# Antibody Swaps Against a Ribonuclease H-like Protein from Jeotgalibaca

The target is a 14.7 kDa ribonuclease H-like protein from Jeotgalibaca.

Target sequence, numbered from its first residue: MIRVFIDGAANPKKQQSGIGAVLIDNGQQLQLSKSLTDYYDNHETELIALQYVLDYLLESNKQDELIFCHSDSKMLVDAVNKRYSRKENHMKHLNLILTSLKKFSQFYLKWVPERDNRGADQLARVALNK

Starting antibody Fv (H: heavy chain, L: light chain, each numbered sequentially): VH: EVQLVQSGPELKKPGASVKVSCKASGYTFTKSYLNWVRQAPGQGLEWMGWINPGKGQPTYADDFKGRFVFSLDTSVSTAYLQISSLKAEDTAVYYCERPHKESNWGQGTLVTVSS VL: DIQVTQSPSSLSASVGDRVTITCITSTDPLGFFNWYQQKPGKVPKLLISGDVFLEPGVPSRFSGSGSGTDFTLTISSLQPEDVATYYCLQLDVDQFTFGQGTKVEIK

The two are predicted to dock like this:
Amino acid sequence: MIRVFIDGAANPKKQQSGIGAVLIDNGQQLQLSKSLTDYYDNHETELIALQYVLDYLLESNKQDELIFCHSDSKMLVDAVNKRYSRKENHMKHLNLILTSLKKFSQFYLKWVPERDNRGADQLARVALNK
Amino acid sequence: EVQLVQSGPELKKPGASVKVSCKASGYTFTKSYLNWVRQAPGQGLEWMGWINPGKGQPTYADDFKGRFVFSLDTSVSTAYLQISSLKAEDTAVYYCERPHKESNWGQGTLVTVSS
Amino acid sequence: DIQVTQSPSSLSASVGDRVTITCITSTDPLGFFNWYQQKPGKVPKLLISGDVFLEPGVPSRFSGSGSGTDFTLTISSLQPEDVATYYCLQLDVDQFTFGQGTKVEIK
Repeated sequence: MIRVFIDGAANPKKQQSGIGAVLIDNGQQLQLSKSLTDYYDNHETELIALQYVLDYLLESNKQDELIFCHSDSKMLVDAVNKRYSRKENHMKHLNLILTSLKKFSQFYLKWVPERDNRGADQLARVALNK
Repeated sequence: EVQLVQSGPELKKPGASVKVSCKASGYTFTKSYLNWVRQAPGQGLEWMGWINPGKGQPTYADDFKGRFVFSLDTSVSTAYLQISSLKAEDTAVYYCERPHKESNWGQGTLVTVSS
Repeated sequence: DIQVTQSPSSLSASVGDRVTITCITSTDPLGFFNWYQQKPGKVPKLLISGDVFLEPGVPSRFSGSGSGTDFTLTISSLQPEDVATYYCLQLDVDQFTFGQGTKVEIK
């Protein structure tokens, strides 16, 4: 069983984007922080943060684990649950996410308030600094 | 196509033991958890625990620790539920279930414990 | 320990009625709920996973909703084929817990 927290961050002025994640596996914490090569807005970074974690879990052969994922983005949670987003650029990222999710045995995504997602938020903001 | 095929019904006396089998096909047996679920006649579903065939590591619900043992034979893609010191209240249908987004259930195995 | 209270235990409704079934957990606001349908003599069928996720092939009249510790399965327009017992399952760290079930019948 793995508990995951994800967040994205964007700085439109500096044209910088980043993602952060906290993974908890048997009480062991893994922290992920990645600066993105291209600029993406804050909604797109939430989608990319999820895709990044899915790619990490697949490369680590964790797709058969029970995965509880949390995000403070209602847009992300709604889009994944509905398997649809009205914005074309969001739908592009969402289609990749949905394809990856087919490889997972049990993946759950739930919204949490920002106060319960501080670790992932900080990691995403660290990725923005320079 | 994913299938979970369970062993046939069992009639036992109190104090005996029973071993229920669940043979899996249509997926890589070692890559998915397997749940065990109990349903007494006319009653609701009870989660008993799971086993990870890749790790061989069982987890039991509190009420099912002791007399209930999950085991595997990975060479034949089969999971087992063994119940020792059978009691009348163990009379139930026992299901194996693959926890996947397209959940797959075995057909159930009726175990009847009667004096 | 985690307690899940499912209500009502049974209900009767007319074809076309909106039906609501609720599960409340005693702890863990980060847990998830699955919803199962079991018709008489049949194995359970997963309808909703992860609180709100409609499983493929499940009619769109079924929906899941909820937040915190209060979760709901809704049937927007009850059909004759929806006569069944419905169960929630709370998924949490190393423990799953079924609700007691809700038997749905047609008047």

Every structure and every change in binding described here is computed; none has been measured.

## 1. L:p.Leu91Gly

This design makes one swap in the third light-chain loop, L:p.Leu91Gly, and is predicted to bind far worse than the baseline, which stays as it is. In the baseline, L:Leu91 makes only slight contact with target Leu66, Phe68 and Tyr108. With glycine, the model no longer places the antibody reliably. Glycine has no side chain to offer this largely nonpolar patch, which probably contributes, though such light contacts don't fully explain so large a loss.

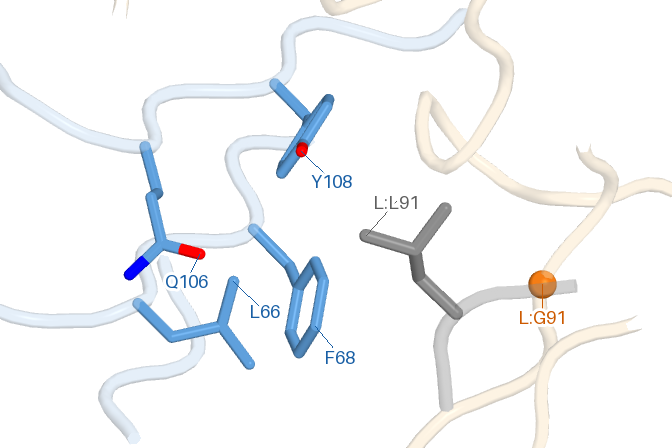
L:p.Leu91Gly beside target Leu66, Phe68, Gln106 and Tyr108, with the old side chain in gray, the new one in orange and the target in blue. Throughout, dashed lines are the polar contacts of just the one model drawn; a bond that most other predictions lack is treated as absent in the text.

## 2. L:p.Asn34Gln + L:p.Asp51Val

Two light-chain swaps are made together here, one in the first loop and one in the second. The result is a large predicted loss, and the baseline is kept. L:Asn34 hydrogen-bonds to target Tyr108, and L:Asp51 forms a salt bridge with target Lys110. Neither contact can be traced in the new design, whose placement is unreliable. Valine carries no charge, so it cannot replace the salt bridge, a likely part of the problem. The pair does not show how much each swap matters.

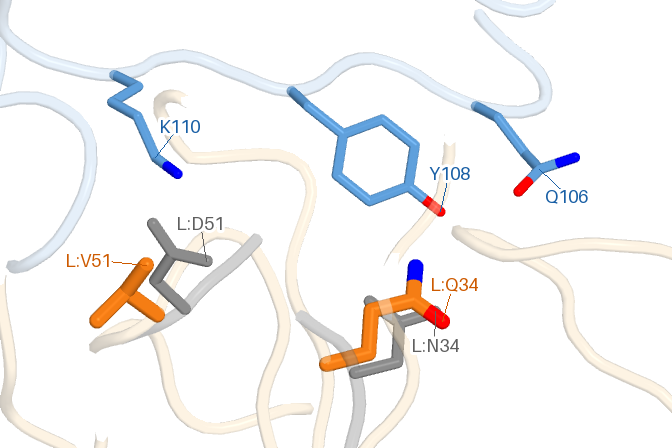
L:p.Asn34Gln and L:p.Asp51Val, laid onto the earlier design's pose, near target Gln106, Tyr108 and Lys110.

## 3. H:p.Lys31Ala + H:p.Tyr33Val

With both of these swaps in the first heavy-chain loop, the modelled interaction gets weaker, so neither is carried forward. H:Lys31 rests against target Asp64, while H:Tyr33 hydrogen-bonds to target Glu65. Alanine keeps only a slight touch on Asp64, and valine holds no lasting contact. A plausible reading is that this acidic stretch of the target favors a positive charge and a polar hydroxyl over small nonpolar side chains. Which loss costs more is left open.

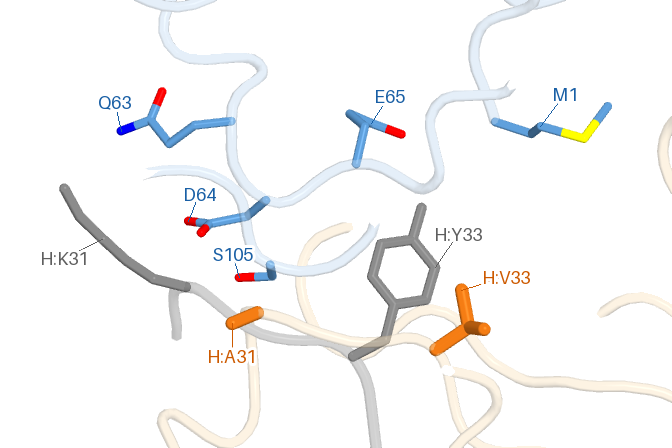
H:p.Lys31Ala and H:p.Tyr33Val near target Met1, Gln63, Asp64, Glu65 and Ser105.

## 4. H:p.Pro99Met

A single swap in the third heavy-chain loop, H:p.Pro99Met, is predicted to be advantageous, and it becomes part of the baseline. The backbone of residue 99 hydrogen-bonds to target Gln106 both before and after. Elsewhere, the side chain of H:Lys101 gains a hydrogen bond to the backbone of target Phe104, while L:Phe53 gives up its contact with target Arg83. That new bond may help, but the contacts of methionine itself do not account for the gain.

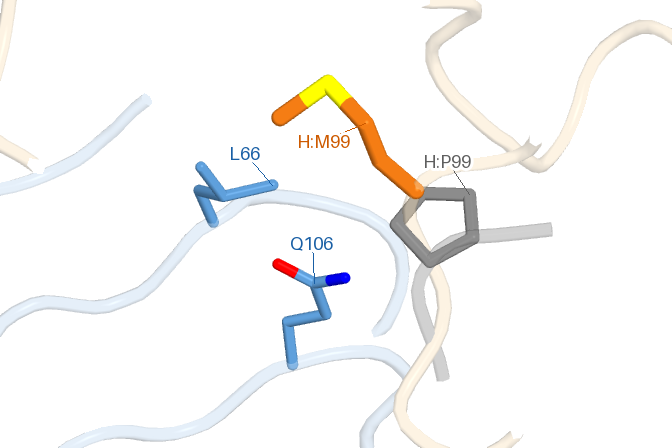
H:p.Pro99Met near target Leu66 and Gln106.

## 5. L:p.Gly31Asn

Changing glycine to asparagine in the first light-chain loop is predicted to bind worse than the baseline, which therefore stands. The backbone hydrogen bond from residue 31 to target Lys110 survives. H:Lys31 even gains a backbone hydrogen bond to target Ser105, and H:Trp50 now meets target Leu66, whereas L:Val93 loses target Phe68. The contacts offer no clear reason for the result; the added polar bulk may simply suit this spot poorly.

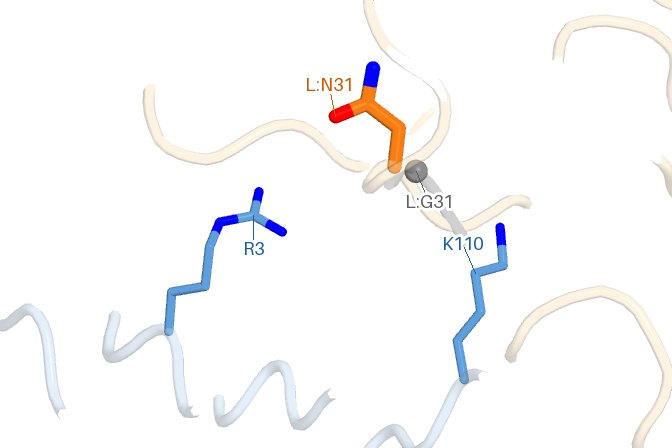
L:p.Gly31Asn near target Arg3 and Lys110.

## 6. H:p.Asn52Glu + L:p.Asp51Phe

This design joins a swap in the second heavy-chain loop to one in the second light-chain loop, with a predicted loss; the baseline is unchanged. H:Asn52 only grazes target Glu65, and glutamate sets a second negative charge near it. L:Asp51 has its salt bridge with target Lys110. Phenylalanine still lies against that lysine and makes a backbone hydrogen bond to target Asn81, but the ionic pairing is gone.

Other contacts shift both ways: H:Lys31 gains a salt bridge with target Asp64 and L:Leu30 a backbone hydrogen bond to target His70, while L:Val93 loses Phe68 and L:Phe96 loses Met1. Unfavorable charge changes at both sites probably outweigh the gains, but the swaps are not separated.

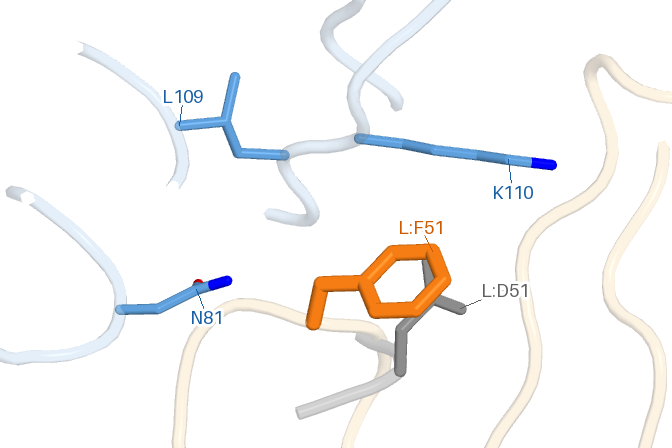
L:p.Asp51Phe near target Asn81, Leu109 and Lys110, with the old binder laid onto the new pose.

## 7. L:p.Phe32Trp

One aromatic residue replaces another in the first light-chain loop, and the modelled interaction gets weaker. The baseline holds. L:Phe32 lies against target Phe68, His70, Tyr108, Leu109 and Lys110. Tryptophan keeps all of these except His70 and adds a side-chain hydrogen bond to the backbone of Leu109.

Farther off, H:Lys101 loses its hydrogen bonds to target Phe104 and Ser105, and L:Asp92 loses its salt bridge with target Arg3. H:Lys31 gains a salt bridge with Asp64, H:Tyr33 a contact with Leu66, and L:Phe96 one with Phe68. The larger side chain may cost more around it than its new bond returns.

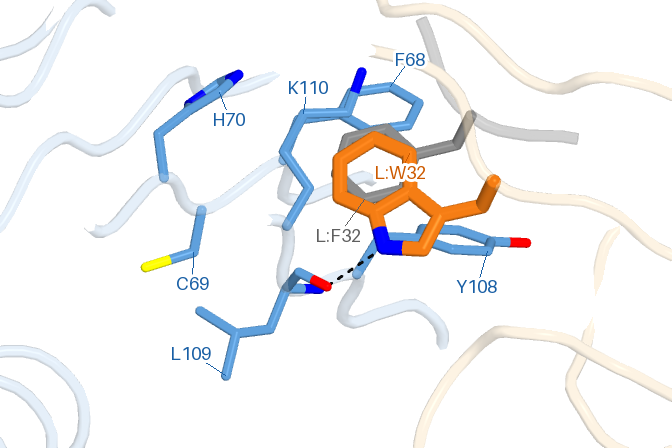
L:p.Phe32Trp near target Phe68, Cys69, His70, Tyr108, Leu109 and Lys110.

## 8. L:p.Gly31Ala + L:p.Phe53Ile

These two light-chain swaps, in the first and second loops, together are predicted to bind better, and both enter the baseline. Residue 31 keeps its backbone hydrogen bond to target Lys110, and residue 53 still rests against target Asn81. Since the listed contacts are the same before and after, they do not explain the gain or say which swap supplies it. Alanine adds far less bulk at position 31 than the asparagine tried earlier.

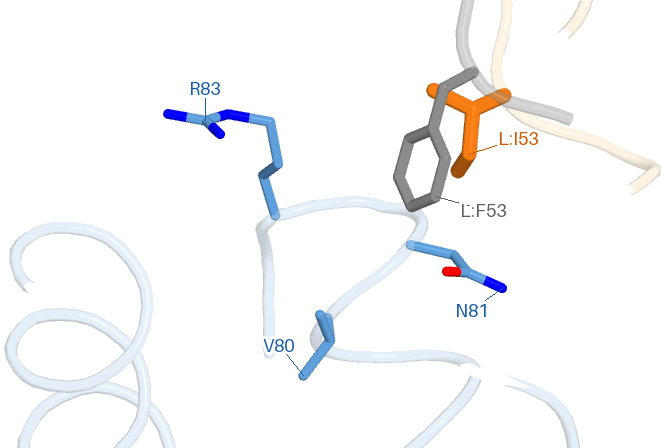
L:p.Phe53Ile near target Val80, Asn81 and Arg83.

## 9. H:p.Trp50Phe + L:p.Phe32Met

Here a swap in the second heavy-chain loop meets one in the first light-chain loop, and the pair is predicted to be damaging. Neither is kept. H:Trp50 rests on target Met1; phenylalanine merely skims target Leu66. L:Met32 retains Phe68, Tyr108, Leu109 and Lys110 but loses His70.

The backbone bonds from H:Lys101 to Ser105 and from L:Leu30 to Arg3 also disappear, as does the contact of L:Val93 with Phe68. In return, H:Tyr33 and H:Met99 reach Leu66, and L:Phe96 reaches Phe68. Reduced aromatic surface at both positions is a reasonable, unproven explanation.

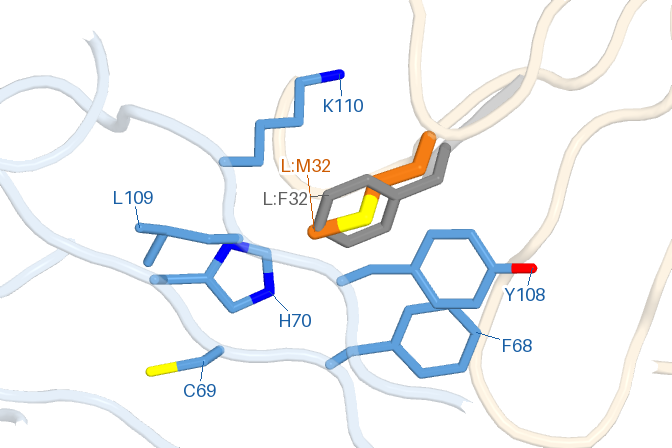
L:p.Phe32Met near target Phe68, Cys69, His70, Tyr108, Leu109 and Lys110.

## 10. L:p.Phe33Met

This swap in the first light-chain loop is predicted to be tolerated: binding comes out about the same, and the baseline keeps its phenylalanine. Neither L:Phe33 nor its methionine replacement holds a lasting contact with the target, which fits the flat result.

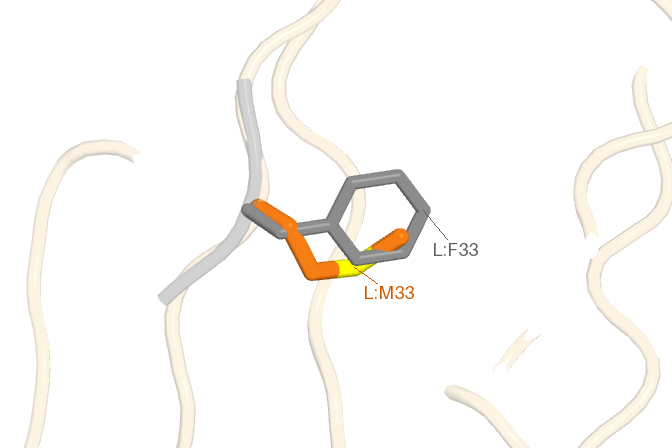
L:p.Phe33Met, with no target residue close enough to be drawn.

## 11. H:p.His100Glu + L:p.Gly50Phe

Combining a swap in the third heavy-chain loop with one in the second light-chain loop brings a large predicted loss, leaving the baseline in place. H:His100 sits against target Ser105 and makes a backbone hydrogen bond to target Gln106; L:Gly50 has only a glancing contact with target Tyr108. The new design has no dependable placement, so its contacts cannot be compared. Glutamate brings a negative charge and phenylalanine considerable bulk, and either could be at fault.

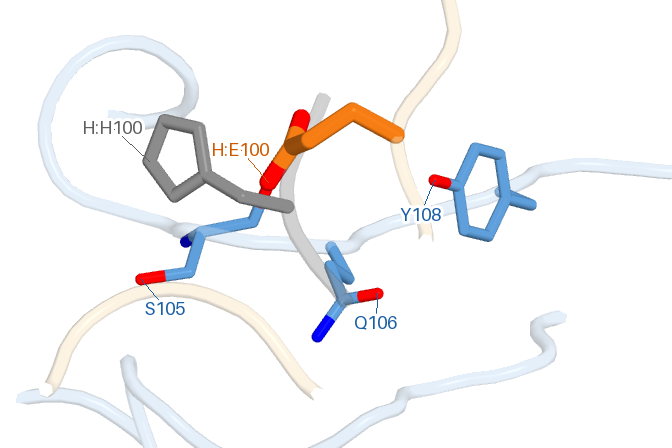
H:p.His100Glu near target Ser105, Gln106 and Tyr108.

## 12. L:p.Ile53Thr + L:p.Leu91His

With these swaps in the second and third light-chain loops, the design is predicted to bind far worse, and the baseline remains. L:Ile53 touches target Asn81, a contact threonine does not hold. L:Leu91 lies against target Phe68 and Tyr108, and histidine keeps only Phe68.

H:Trp50 also loses Met1 and L:Val93 loses Phe68, while L:Leu30 gains Val112 and L:Phe71 gains Lys110. Both replacements are more polar than the residues they displace, which may weaken nonpolar contact, but their shares remain unknown.

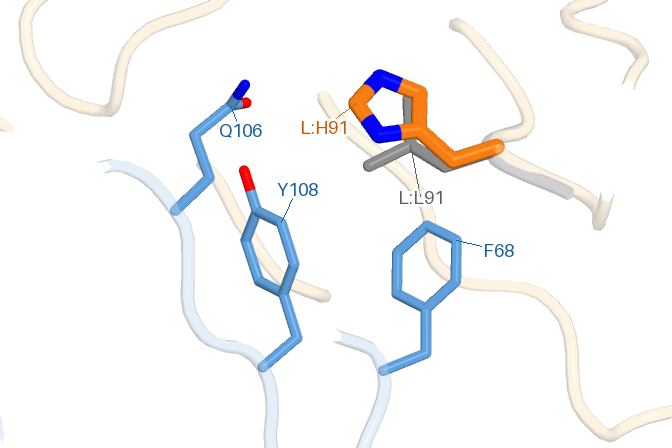
L:p.Leu91His near target Phe68, Gln106 and Tyr108.

## 13. L:p.Pro29Val + L:p.Leu30Arg

Two neighboring swaps in the first light-chain loop give a predicted loss, and the baseline is retained. Residue 29 has a slight contact with target Lys110 either way. L:Leu30 makes a backbone hydrogen bond to target Arg3 and rests on target Phe5 and His70; arginine keeps the latter two but not the bond. It also brings a positive charge toward a region containing Arg3, a likely source of repulsion.

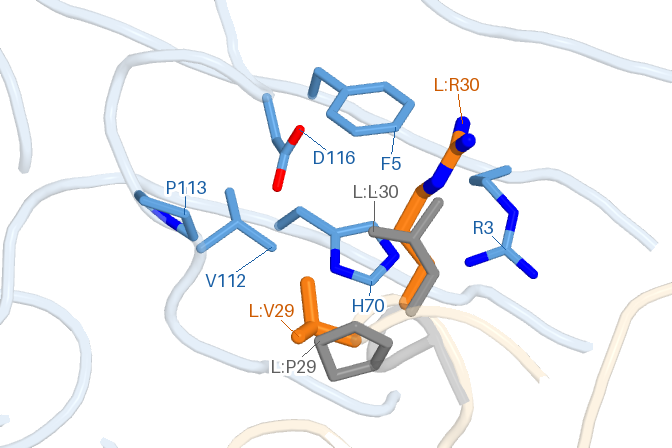
L:p.Pro29Val and L:p.Leu30Arg near target Arg3, Phe5, His70, Val112, Pro113 and Asp116.

## 14. L:p.Ala31Tyr + L:p.Phe96Leu

Swaps in the first and third light-chain loops are paired, and the design is predicted to bind worse than the baseline, which does not change. Tyrosine preserves the backbone hydrogen bond from residue 31 to target Lys110. L:Phe96 rests on target Leu66, but leucine finds no lasting contact there. The loss of an aromatic side chain at 96 is one probable cause; the bulk of tyrosine at 31 could be another.

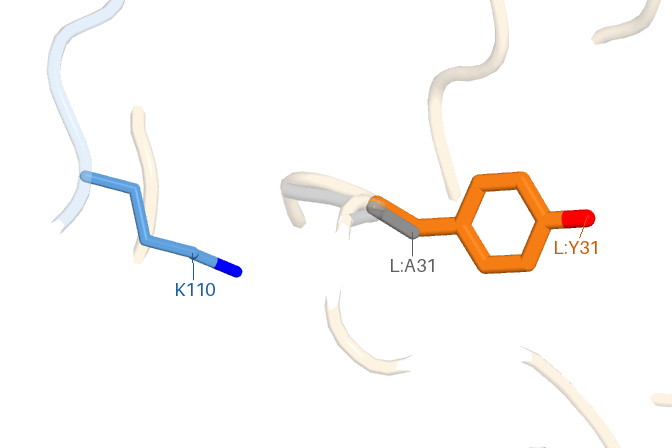
L:p.Ala31Tyr near target Lys110.

## 15. H:p.Tyr33Ile + L:p.Phe96Ala

This pair, from the first heavy-chain loop and the third light-chain loop, weakens the modelled interaction, so the baseline stays. The side chain of H:Tyr33 hydrogen-bonds to target Glu65 and to the backbone of target Met1. Isoleucine cannot hydrogen-bond through its side chain and rests on target Leu66 instead. At L:96, alanine loses Leu66, although H:Met99 gains it. Lost polar contacts and lost aromatic surface both fit the result, without a way to divide it.

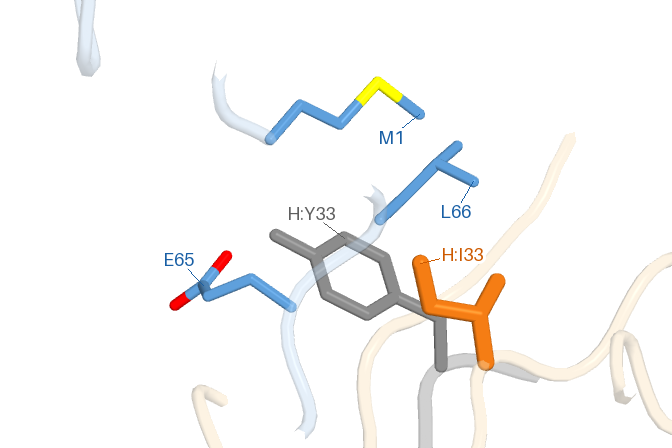
H:p.Tyr33Ile near target Met1, Glu65 and Leu66.

## 16. H:p.Asn52Phe + H:p.Pro58Thr

Both swaps lie in the second heavy-chain loop, and together they bring a predicted gain; the baseline now includes them. H:Asn52 has no lasting contact, whereas phenylalanine settles against target Asp64. Residue 58 has none before or after. H:Lys31 also gains a backbone hydrogen bond to target Ser105, and H:Tyr33 a contact with target Leu66. The added contact surface at 52 is the more visible explanation, but a contribution from threonine cannot be excluded.

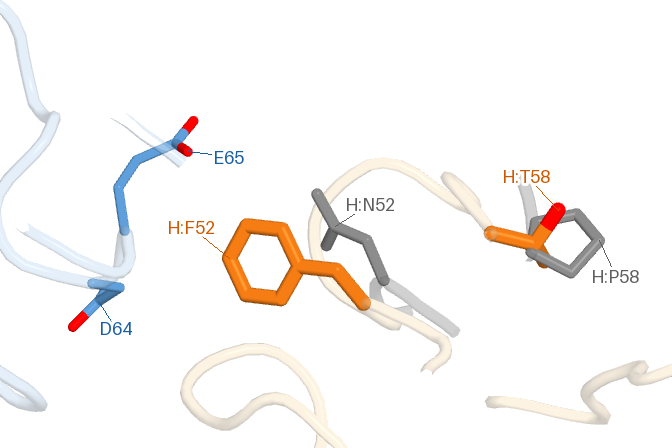
H:p.Asn52Phe and H:p.Pro58Thr near target Asp64 and Glu65.

## 17. L:p.Leu91Lys

Lysine replaces leucine in the third light-chain loop, and the design is predicted to bind worse; the baseline keeps L:Leu91. Leucine rests on target Phe68. Lysine gives that up for a hydrogen bond to target Tyr108. L:Ser49 gains a contact with Tyr108, but H:Lys31 loses its backbone bond to Ser105 and L:Ile53 its contact with Asn81. A charged side chain probably suits the nonpolar surface of Phe68 less well.

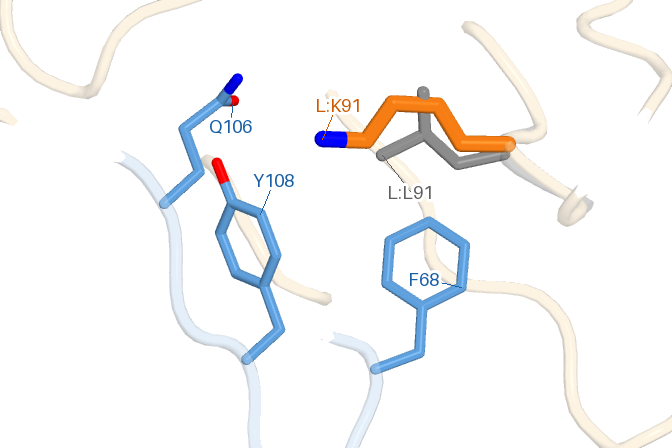
L:p.Leu91Lys near target Phe68, Gln106 and Tyr108.

## The best design

The overall best is the baseline carrying H:p.Asn52Phe, H:p.Pro58Thr, H:p.Pro99Met, L:p.Gly31Ala and L:p.Phe53Ile. It is predicted to bind far better than the starting antibody.

Best antibody sequence: VH: EVQLVQSGPELKKPGASVKVSCKASGYTFTKSYLNWVRQAPGQGLEWMGWIFPGKGQTTYADDFKGRFVFSLDTSVSTAYLQISSLKAEDTAVYYCERMHKESNWGQGTLVTVSS VL: DIQVTQSPSSLSASVGDRVTITCITSTDPLAFFNWYQQKPGKVPKLLISGDVILEPGVPSRFSGSGSGTDFTLTISSLQPEDVATYYCLQLDVDQFTFGQGTKVEIK

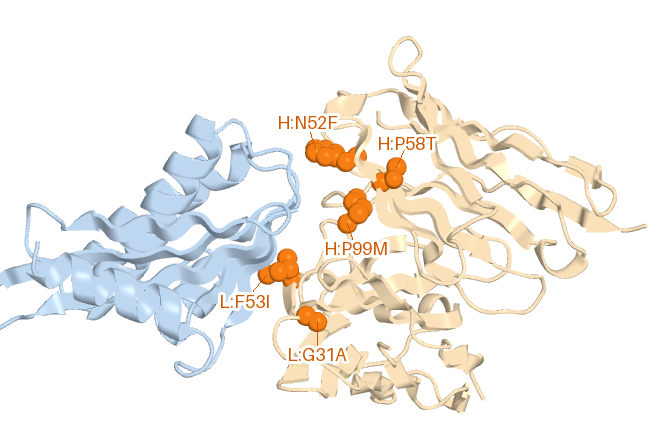
The whole final complex, with the target in pale blue, the binder in pale orange and the side chains that differ from the start as orange spheres.

## What this target wants from a binder

The predictions favor matching charge at the edges. H:Lys31 and H:Lys55 face target Asp64 and Glu65, while L:Asp51 and L:Asp92 pair with Lys110 and Arg3. Replacements at L:51 were tried only alongside other swaps, and H:55 and L:92 were never changed, so their importance is inferred from contacts. At H:33, tyrosine is favored over valine or isoleucine, again from paired swaps.

Between these edges, the predictions favor nonpolar and aromatic side chains. L:Leu91 has the clearest support: glycine and lysine each fail to improve on it alone. L:Phe32 is favored over tryptophan, and probably over methionine. L:Phe96 and H:Trp50 also appear best left aromatic, and L:Leu30 uncharged, though those tests were all paired.

At L:31, the predictions favor something small: asparagine alone is worse, and alanine belongs to an improved pair. Isoleucine at L:53 and phenylalanine at H:52 also arrive in improved pairs, while methionine at H:99 is favored on its own. What to avoid, on this evidence, is extra negative charge near Glu65, positive charge near Arg3, and polar replacements where the binder meets Phe68.